# Two Helices over a Greasy Patch with Acidic Edges

How do you hold a surface that is oily in the middle and charged at the rim? That is the problem posed by our target, the centrosomal protein of 95 kDa-like from Hydra vulgaris. Its site offers Leu46, Val78, Leu79, Leu109, Leu113 and Leu114, which want to be buried away from water. Around them sit acids, Glu48, Asp111, Glu115 and Glu116, and a loop, Leu117 to Tyr119, with an aromatic ring and exposed backbone.

The starting binder is a small helical protein. Its helix 1 and helix 2 both lie against this site. Structures and outcomes alike are computed, judged by how favorably a structure prediction model rates each interface; nothing here is measured.

Target sequence: MAISKSDDDLIGLANNIVDKLNLSPSILTINQCNHFFFVQVYESILGEKPPGLNSSPVSIEDQIHNVQVVVDSLATDVLDMDLSHIDVQGIVQQNKVQVKNLLEVFDGLLDCLLEELNYEDNFYECTKNKGDDQTKINNSNQN
Starting binder sequence: LLEQIEEQLARTQAKLRKVDEELRATRGDEEAQRKLRAFRAKLQEAEALMEKVLRKRYRAANN

In silico complex, binder last:
């Protein structure tokens, strides 16, 4: 199996989250970033399951539902952000772009909660061109 | 995680107090005022997020 450099970047991003939350096991393959994983990450950060979670998902529709309630709660309850760009069906189907999109949301959330903001480091003064700059949640995470 | 967020909230709140002091100290300096208000906005956004997450975690811990 050929593993691309984008797979390595995605696995690294996922393990950064896992390490910050002291979760196990470490992520070795993209398949581990499934609906169980994202529910686990949500609960580890927020201390509770998202509202409306199905506790016994069986079908692919159940899996889609559970990822959707994670995304919905992040968008409206936690971040107050528009996350409509995240395709939940794509995440359940292991689409790498969509999995990475949600990983980046969680990584950005953890950065906001744990990283110290400093005056000199945060002098980004765009004269009200916020739209494009607000999409940079993942820019500081590009090590 | 909970303890780390609590520590970061306290640091953010202390910085907000210092920014308000600096805003008072630099009246008349347009550049400093603009930069300090931009920084304060970022601190306030981070503070609100931390408080929201902490409230959720405290509620869960009481169950």
């Amino acid at each position: 199996m050929a593993i691309s450099k984008s797979d390595d970047d995605l696995i690294g991003l996922a393990n950064n989250i896992v390490d910050k939350l002291n979760l196990s096991p470490s992520i070795l393959t993209i398949n581990q970033c499934n609906h169980f994983f994202f529910v686990q990450v949500y609960e580890s950060i927020l201390g509770e399951k998202p509202p409306g979670l199905n506790s016994s998902p069986v079908s692919i529709e159940d899996q889609i539902h559970n990822v959707q309630v994670v995304v919905d709660s992040l968008a409206t309850d936690v971040l107050d952000m528009d996350l409509s760009h995240i395709d939940v069906q794509g995440i359940v189907q292991q689409n790498k772009v969509q999995v990475k999109n949600l990983l980046e949301v969680f990584d950005g959330l953890l950065d906001c909660l744990l990283e110290e903001l400093n005056y000199e480091d945060n002098f980004y003064e765009c004269t009200k061109n916020k739209g494009d700059d607000q999409t940079k949640i993942n820019n500081s995470n590009q090590n | 995680l909970l303890e780390q967020i609590e520590e970061q909230l306290a640091r953010t709140q202390a910085k907000l107090r210092k920014v308000d002091e600096e805003l008072r100290a630099t009246r008349g300096d347009e550049e400093a005022q603009r930069k300090l208000r931009a920084f304060r906005a970022k601190l306030q956004e981070a503070e609100a997020l931390m408080e929201k997450v902490l409230r959720k975690r405290y509620r869960a811990a009481n169950n």

## The Leu117 to Tyr119 loop

Begin with binder residue Phe39, on helix 2, whose ring rests against the target's Leu117, Asn118 and Tyr119. Claim: the Phe39Tyr variant is a better binder than the running best. Agree or disagree?

Disagree; it is predicted to bind about equally well, and Phe39 stays. Tyr39 keeps all three contacts and adds a hydrogen bond to the backbone of Leu117. Perhaps the added hydroxyl gains little because it must also give up water.

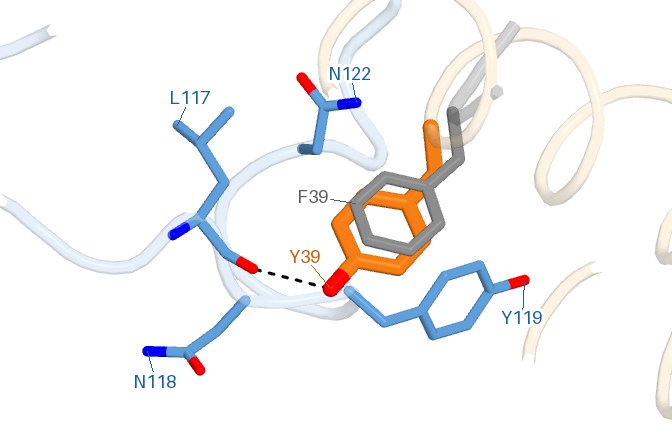
Binder edit Phe39Tyr, with the old side chain in gray, the new one in orange and the target's Leu117, Asn118, Tyr119 and Asn122 in blue. Here and below, any dashes link polar atoms that lie close in one sampled model; the text counts only contacts that most of the models share.

Further along helix 2, the binder's small Ala46 just grazes the target's Leu117. For binding to the target, is Ala46Ser an upgrade or a downgrade?

Neither; the model predicts a sideways move, so Ala46 remains. Ser46 hydrogen-bonds to the backbone of the target's Cys112, but a side chain this short probably adds little else.

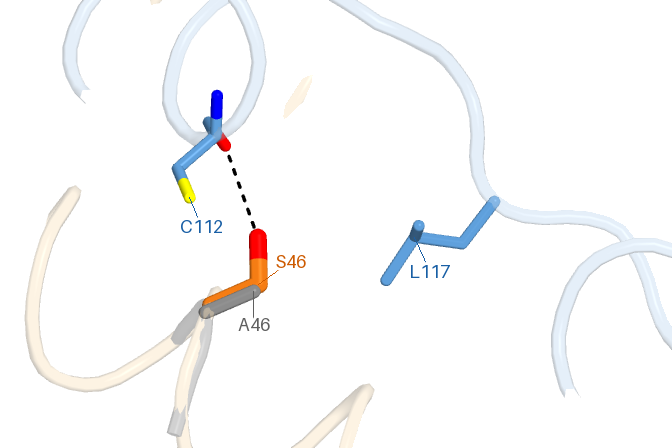
Binder edit Ala46Ser beside the target's Cys112 and Leu117.

## Both helices against the leucines and Glu48

Now four edits at once: Leu1Ile/Ile5Val/Gln8Phe/Arg57Thr. In the binder, Leu1 touches the target's Leu21, Ile45 and Leu114; Ile5 touches Leu113. Gln8 meets Leu114 and Glu116 and hydrogen-bonds to Leu114's backbone, while Arg57 does the same to the backbone of Ser44 and Ile45. In which direction does affinity shift?

Downward, and by a large predicted margin; none of the four is kept. The model no longer settles on a reliable placement for the binder, so there are no new contacts to read. Losing Arg57's long polar reach may contribute, but the edits can't be separated.

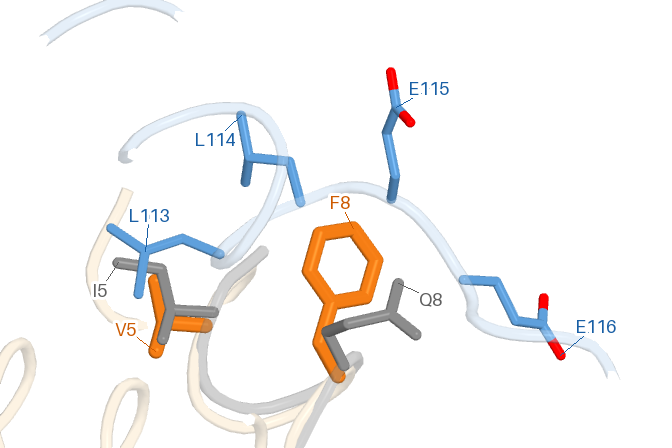
Binder edits Gln8Phe and Ile5Val near the target's Leu113, Leu114, Glu115 and Glu116, with the variant laid onto the earlier design's pose.

Return to the binder's Gln8, and add Lys56, which lies on the target's Leu46 and forms a salt bridge with Glu48. Could I trouble you to assess whether Gln8Met/Lys56Arg makes this a better or a worse binder?

A better binder, by prediction, and both edits carry forward. Met8 gives up the hydrogen bond but touches Leu114, Glu115 and Glu116. Arg56 keeps the salt bridge and adds a hydrogen bond to the target's Tyr42. Arginine's several polar groups suit a site with both an acid and a hydroxyl, though the pair shares the credit.

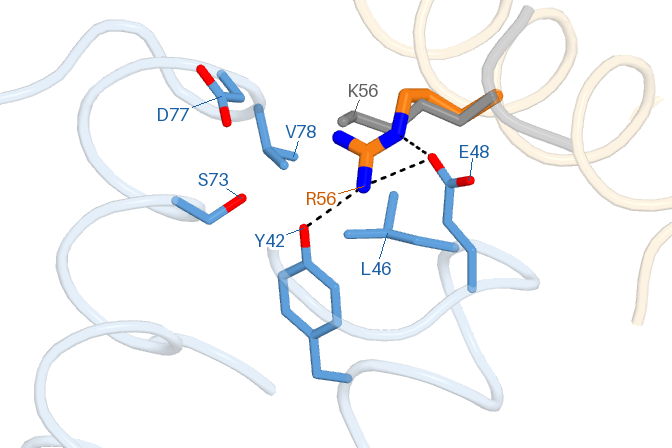
Binder edit Lys56Arg near the target's Tyr42, Leu46, Glu48, Ser73, Asp77 and Val78.

The next round changes helix 2 four times: Lys42Gln/Leu49Tyr/Arg57Asn/Arg59His. Binder Lys42 contacts the target's Asn122 and hydrogen-bonds to its backbone. Leu49 is buried against Val78, Leu109 and Leu113, Arg57 holds the backbone of Ser44 and Ile45, and Arg59 comes near Glu48. Would you expect this set to help the binder engage the target?

No, it should hinder engagement, and severely; the running best is unchanged. Again the predicted placement is too uncertain to interpret. One plausible strain is Tyr49, a bulkier and more polar side chain than the leucine it replaces among greasy neighbors.

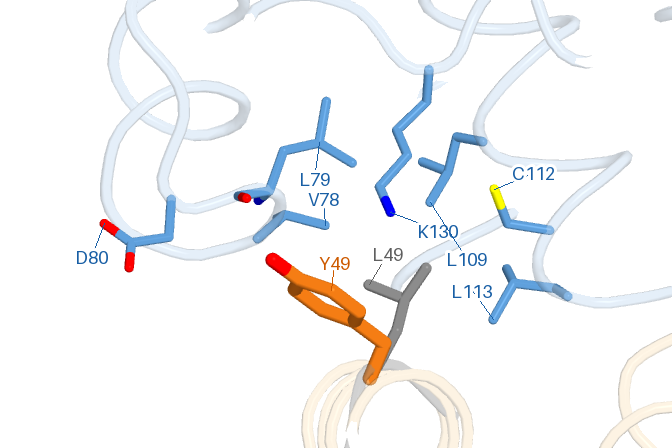
Binder edit Leu49Tyr near the target's Val78, Leu79, Asp80, Leu109, Cys112, Leu113 and Lys130, with the variant laid onto the earlier design's pose.

## Position 46 and the acidic edge

Back to the binder's Ala46, still only grazing the target's Leu117. Claim: the Ala46Arg variant is a better binder than the running best. Agree or disagree?

Agree; it is predicted to bind better, and Arg46 joins the running best. It lies against Cys112 and Leu117 and hydrogen-bonds to the backbone of Glu115. This is a lone edit, so the gain is its own. A long, positive side chain plausibly suits this acidic neighborhood.

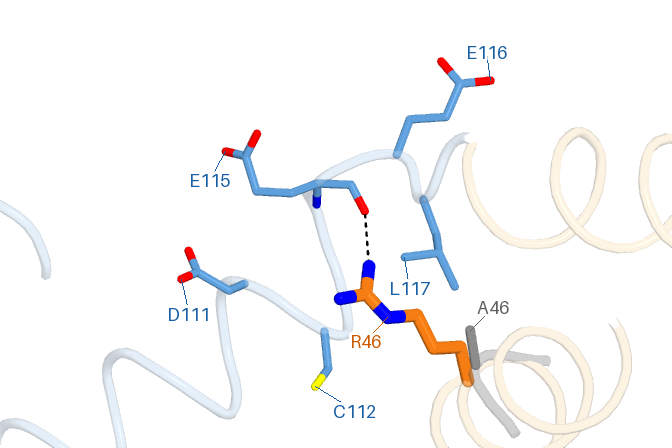
Binder edit Ala46Arg near the target's Asp111, Cys112, Glu115, Glu116 and Leu117.

What if that charge is reversed, in company? Take Glu22Asn/Arg46Glu/Leu49Met/Arg56Ala. In the binder, Glu22 touches the target's Phe123, Arg46 has the contacts just described, Leu49 sits on Val78, Leu109 and Leu113, and Arg56 serves Tyr42, Leu46 and Glu48. Upgrade or downgrade?

A downgrade, and a large one by prediction, so all four are dropped. The binder shifts on the target. Glu46 keeps only Cys112, Ala56 loses the salt bridge, and Asn22 finds no lasting partner, while Met49 still reaches the greasy residues. Removing two positive charges near acids likely hurts, but no single edit can be blamed.

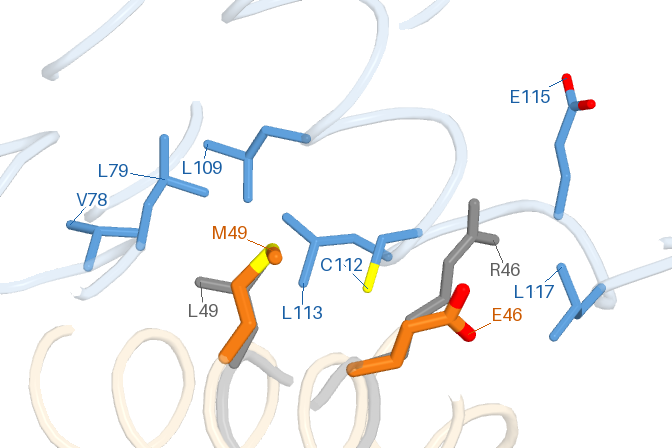
Binder edits Leu49Met and Arg46Glu near the target's Val78, Leu79, Leu109, Cys112, Leu113, Glu115 and Leu117.

## The aromatic corner, Tyr119 to Phe123

With Arg46 in place, ask an old question again. Binder Phe39 still rests on the target's Leu117, Asn118 and Tyr119. In which direction does Phe39Tyr shift affinity now?

Neither direction; predicted affinity is essentially unchanged, and Phe39 stays. Tyr39 hydrogen-bonds to Leu117's backbone and also touches Phe123. The likely reading is as before: this spot accepts either ring.

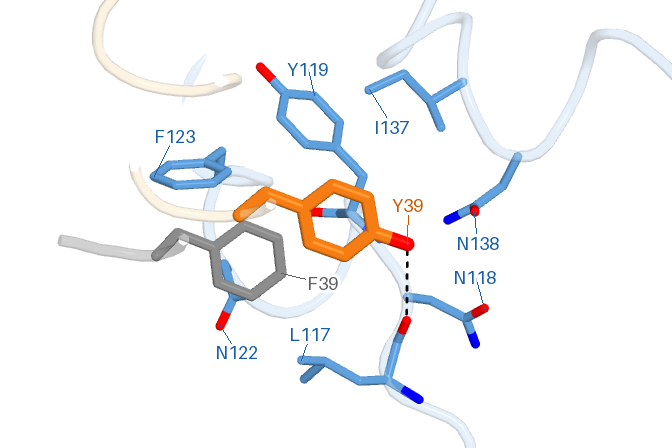
Binder edit Phe39Tyr near the target's Leu117, Asn118, Tyr119, Asn122, Phe123, Ile137 and Asn138.

Add a neighbor: Lys35Arg/Phe39Tyr, where the binder's Lys35 lies against the target's Tyr119 and Phe39 is as before. A better binder or a worse one?

Neither; it is predicted to stay comparable, and neither edit is adopted. Arg35 moves to Phe123, while Tyr39 hydrogen-bonds to the backbone of Leu117 and Tyr119 and also touches Asn122. Contacts are exchanged, and their sum seems to change little.

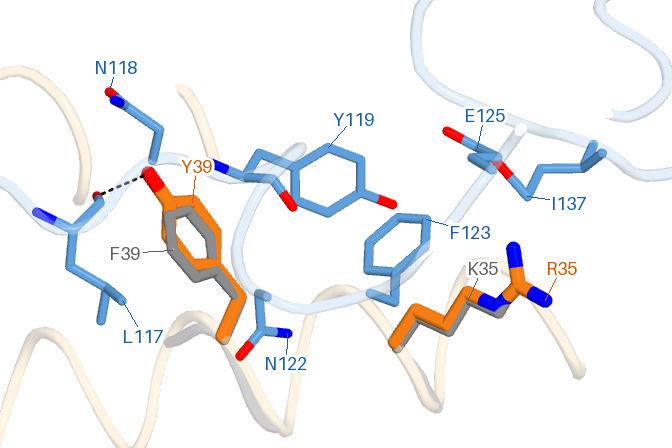
Binder edits Phe39Tyr and Lys35Arg near the target's Leu117, Asn118, Tyr119, Asn122, Phe123, Glu125 and Ile137, with the old binder laid onto the new pose.

## From the binder's first residue to the end of helix 2

Consider Leu1Arg/Glu22Leu. Binder Leu1 now touches the target's Leu21 and Leu114, and Glu22 touches Phe123. Would you expect the pair to help?

No, it should hinder engagement; the prediction is plainly worse, and both edits are dropped. Arg1 merely skims the target's Asn22, and Leu22 holds nothing steadily. A charged side chain is a poor substitute for a greasy one beside leucines, which may explain part of the loss.

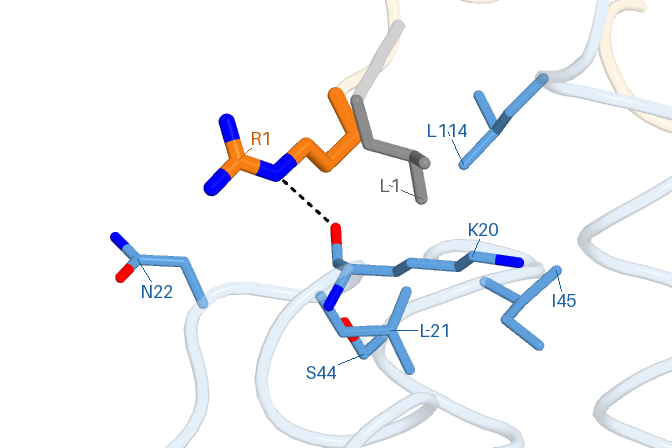
Binder edit Leu1Arg near the target's Lys20, Leu21, Asn22, Ser44, Ile45 and Leu114.

Next, Arg46Ala/Arg57Gln. Binder Arg46 holds Cys112, Leu117 and the backbone of Glu115; Arg57 touches Leu46 and hydrogen-bonds to the backbone of Ser44 and Ile45. Claim: this variant beats the running best. Agree or disagree?

Disagree; it is predicted to bind worse, and both arginines stay. Gln57 reproduces Arg57's contacts, whereas Ala46 only brushes Leu117. Since Ala46Arg alone brought a predicted gain, undoing it is the likelier cause.

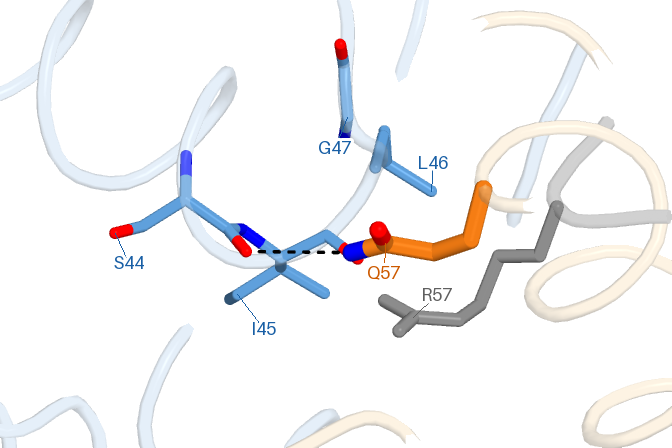
Binder edit Arg57Gln near the target's Ser44, Ile45, Leu46 and Gly47.

Now Met8Ile/Val53Phe/Arg56Ser/Arg59Pro. In the binder, Met8 covers Leu114, Glu115 and Glu116, Val53 meets Leu113, Arg56 binds Tyr42, Leu46 and Glu48, and Arg59 forms a salt bridge with Glu48. Upgrade or downgrade?

A downgrade, with a large predicted loss; nothing is kept. The model gives no dependable arrangement. Two positive partners of the target's Glu48 vanish together, a likely cost, though the other edits may matter too.

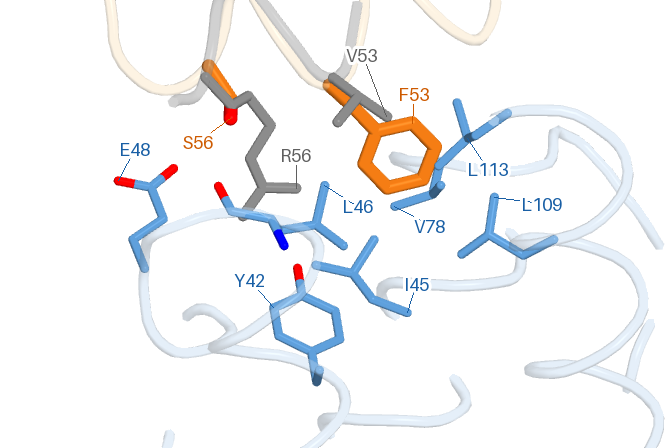
Binder edits Arg56Ser and Val53Phe near the target's Tyr42, Ile45, Leu46, Glu48, Val78, Leu109 and Leu113, with the variant laid onto the earlier design's pose.

## Tyr119 again, and the polar rim

Take Lys35Arg by itself, starting from a lysine that lies on the target's Tyr119. In which direction does affinity shift?

Neither direction; the model expects no real change, and Lys35 stays. Arg35 also lies on Tyr119. Both side chains are long and positive, so the likeness is unsurprising.

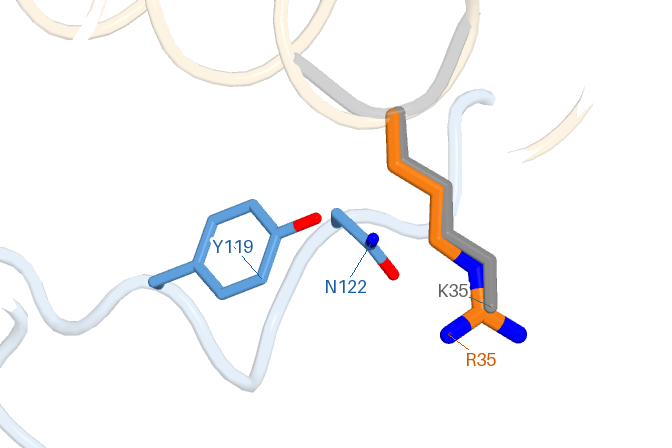
Binder edit Lys35Arg near the target's Tyr119 and Asn122, with the old binder laid onto the new pose.

Then Ile5Ser/Phe39Met, with the binder's Ile5 on the target's Leu113 and Phe39 on Leu117, Asn118 and Tyr119. A better or a worse binder?

A much worse binder, by prediction, and both edits are discarded. The binder shifts: Ser5 only skims Leu113 and Leu114, and Met39 ends up against Thr127. Small, polar serine is a weak match for leucines, and methionine has no aromatic ring; which matters more is unresolved.

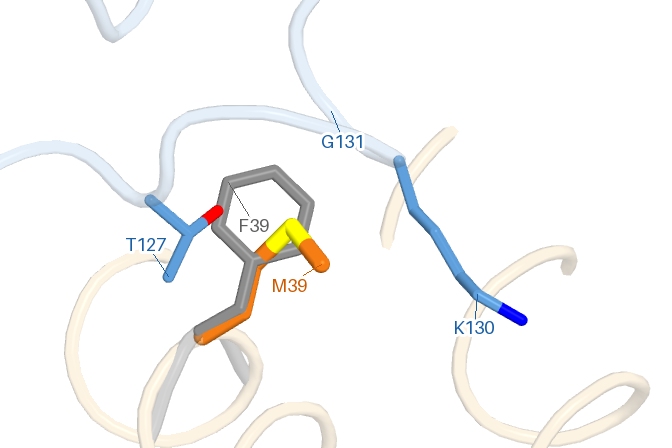
Binder edit Phe39Met near the target's Thr127, Lys130 and Gly131, with the old binder laid onto the new pose.

What of Gln4Gly/Arg11Gln/Lys35Arg/Lys52Ser? Binder Gln4 skims the target's Leu114, Arg11 forms a salt bridge with Glu116, Lys35 lies on Tyr119, and Lys52 touches Val78 and hydrogen-bonds to its backbone. Would you expect help?

No, engagement should suffer; the set is predicted to be worse and is set aside. Gln11 only grazes Glu116, Ser52 only grazes Asp77, and Gly4 changes little in contact. Arg35 adds Phe123, but that edit alone was neutral. The lost charge pairing and hydrogen bond are likely contributors.

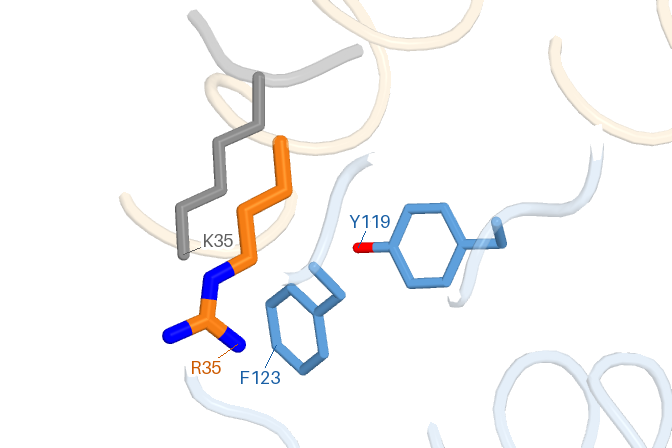
Binder edit Lys35Arg near the target's Tyr119 and Phe123.

Finally, Leu1Met/Leu2Met/Phe39Tyr/Arg57Gln. Binder Leu1 touches the target's Leu21 and Leu114, Leu2 touches nothing steadily, Phe39 covers Leu117 to Tyr119, and Arg57 holds Leu46 and the backbone of Ser44 and Ile45. Claim: this beats the running best. Agree or disagree?

Agree; it is predicted to bind better, and all four edits are carried forward. Met1 keeps both leucines, Met2 still touches nothing steadily, and Tyr39 hydrogen-bonds to the backbone of Leu117 and Tyr119. Gln57 keeps only the bond to Ile45's backbone. These contacts don't clearly explain the gain, and Phe39Tyr alone was neutral, so the credit stays with the group.

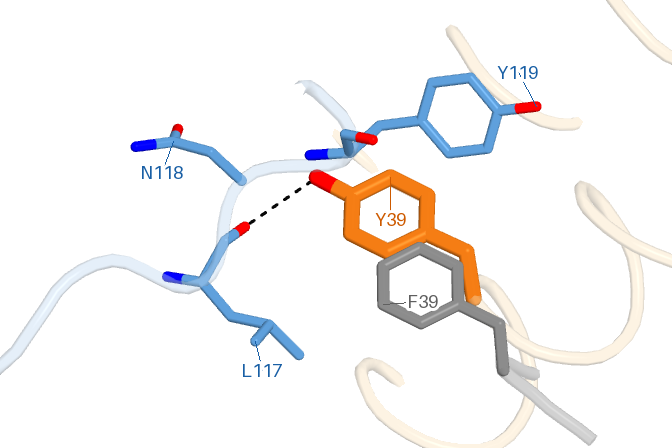
Binder edit Phe39Tyr near the target's Leu117, Asn118 and Tyr119.

That last variant is the overall best, predicted to be far better than the start. It carries Leu1Met/Leu2Met/Gln8Met/Phe39Tyr/Ala46Arg/Lys56Arg/Arg57Gln. In its model, Arg46 also forms a salt bridge with the target's Asp111.

Final binder sequence: MMEQIEEMLARTQAKLRKVDEELRATRGDEEAQRKLRAYRAKLQEREALMEKVLRRQYRAANN

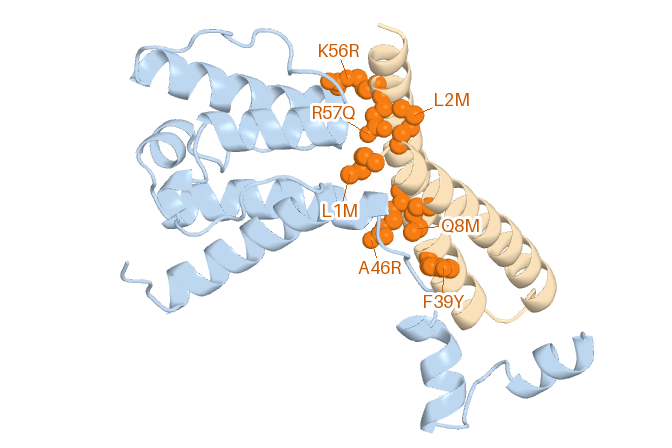
The whole final complex, with the target in pale blue, the binder in pale orange and the side chains that differ from the start as orange spheres.

## What this target wants from a binder

The predictions favor a greasy core with positive edges. Binder positions 1, 5, 49 and 53 face the target's leucines and valine, and the best design fills them with Met, Ile, Leu and Val. Polar or charged replacements at 1, 5 and 49 appeared only in losing sets, but so did some greasy swaps, so shape may matter as well. Met8 does well beside Leu114, though its gain came jointly with Arg56.

At position 46 the lesson is clearest: arginine is favored, while alanine and serine are about equal to each other. Arg56 and Arg59 suit Glu48, and Arg11 suits Glu116; sets that removed these charges fared worse, though always with other edits present. Lys52, which holds the backbone of Val78, also looks worth keeping.

Position 39 favors an aromatic ring, Phe or Tyr. Position 35 accepts Lys or Arg. Position 57 tolerates Arg or Gln, while the shorter Thr and Asn appeared only in sets that failed badly. Above all, avoid stripping positive charge from the acidic rim or placing polar groups against the leucines.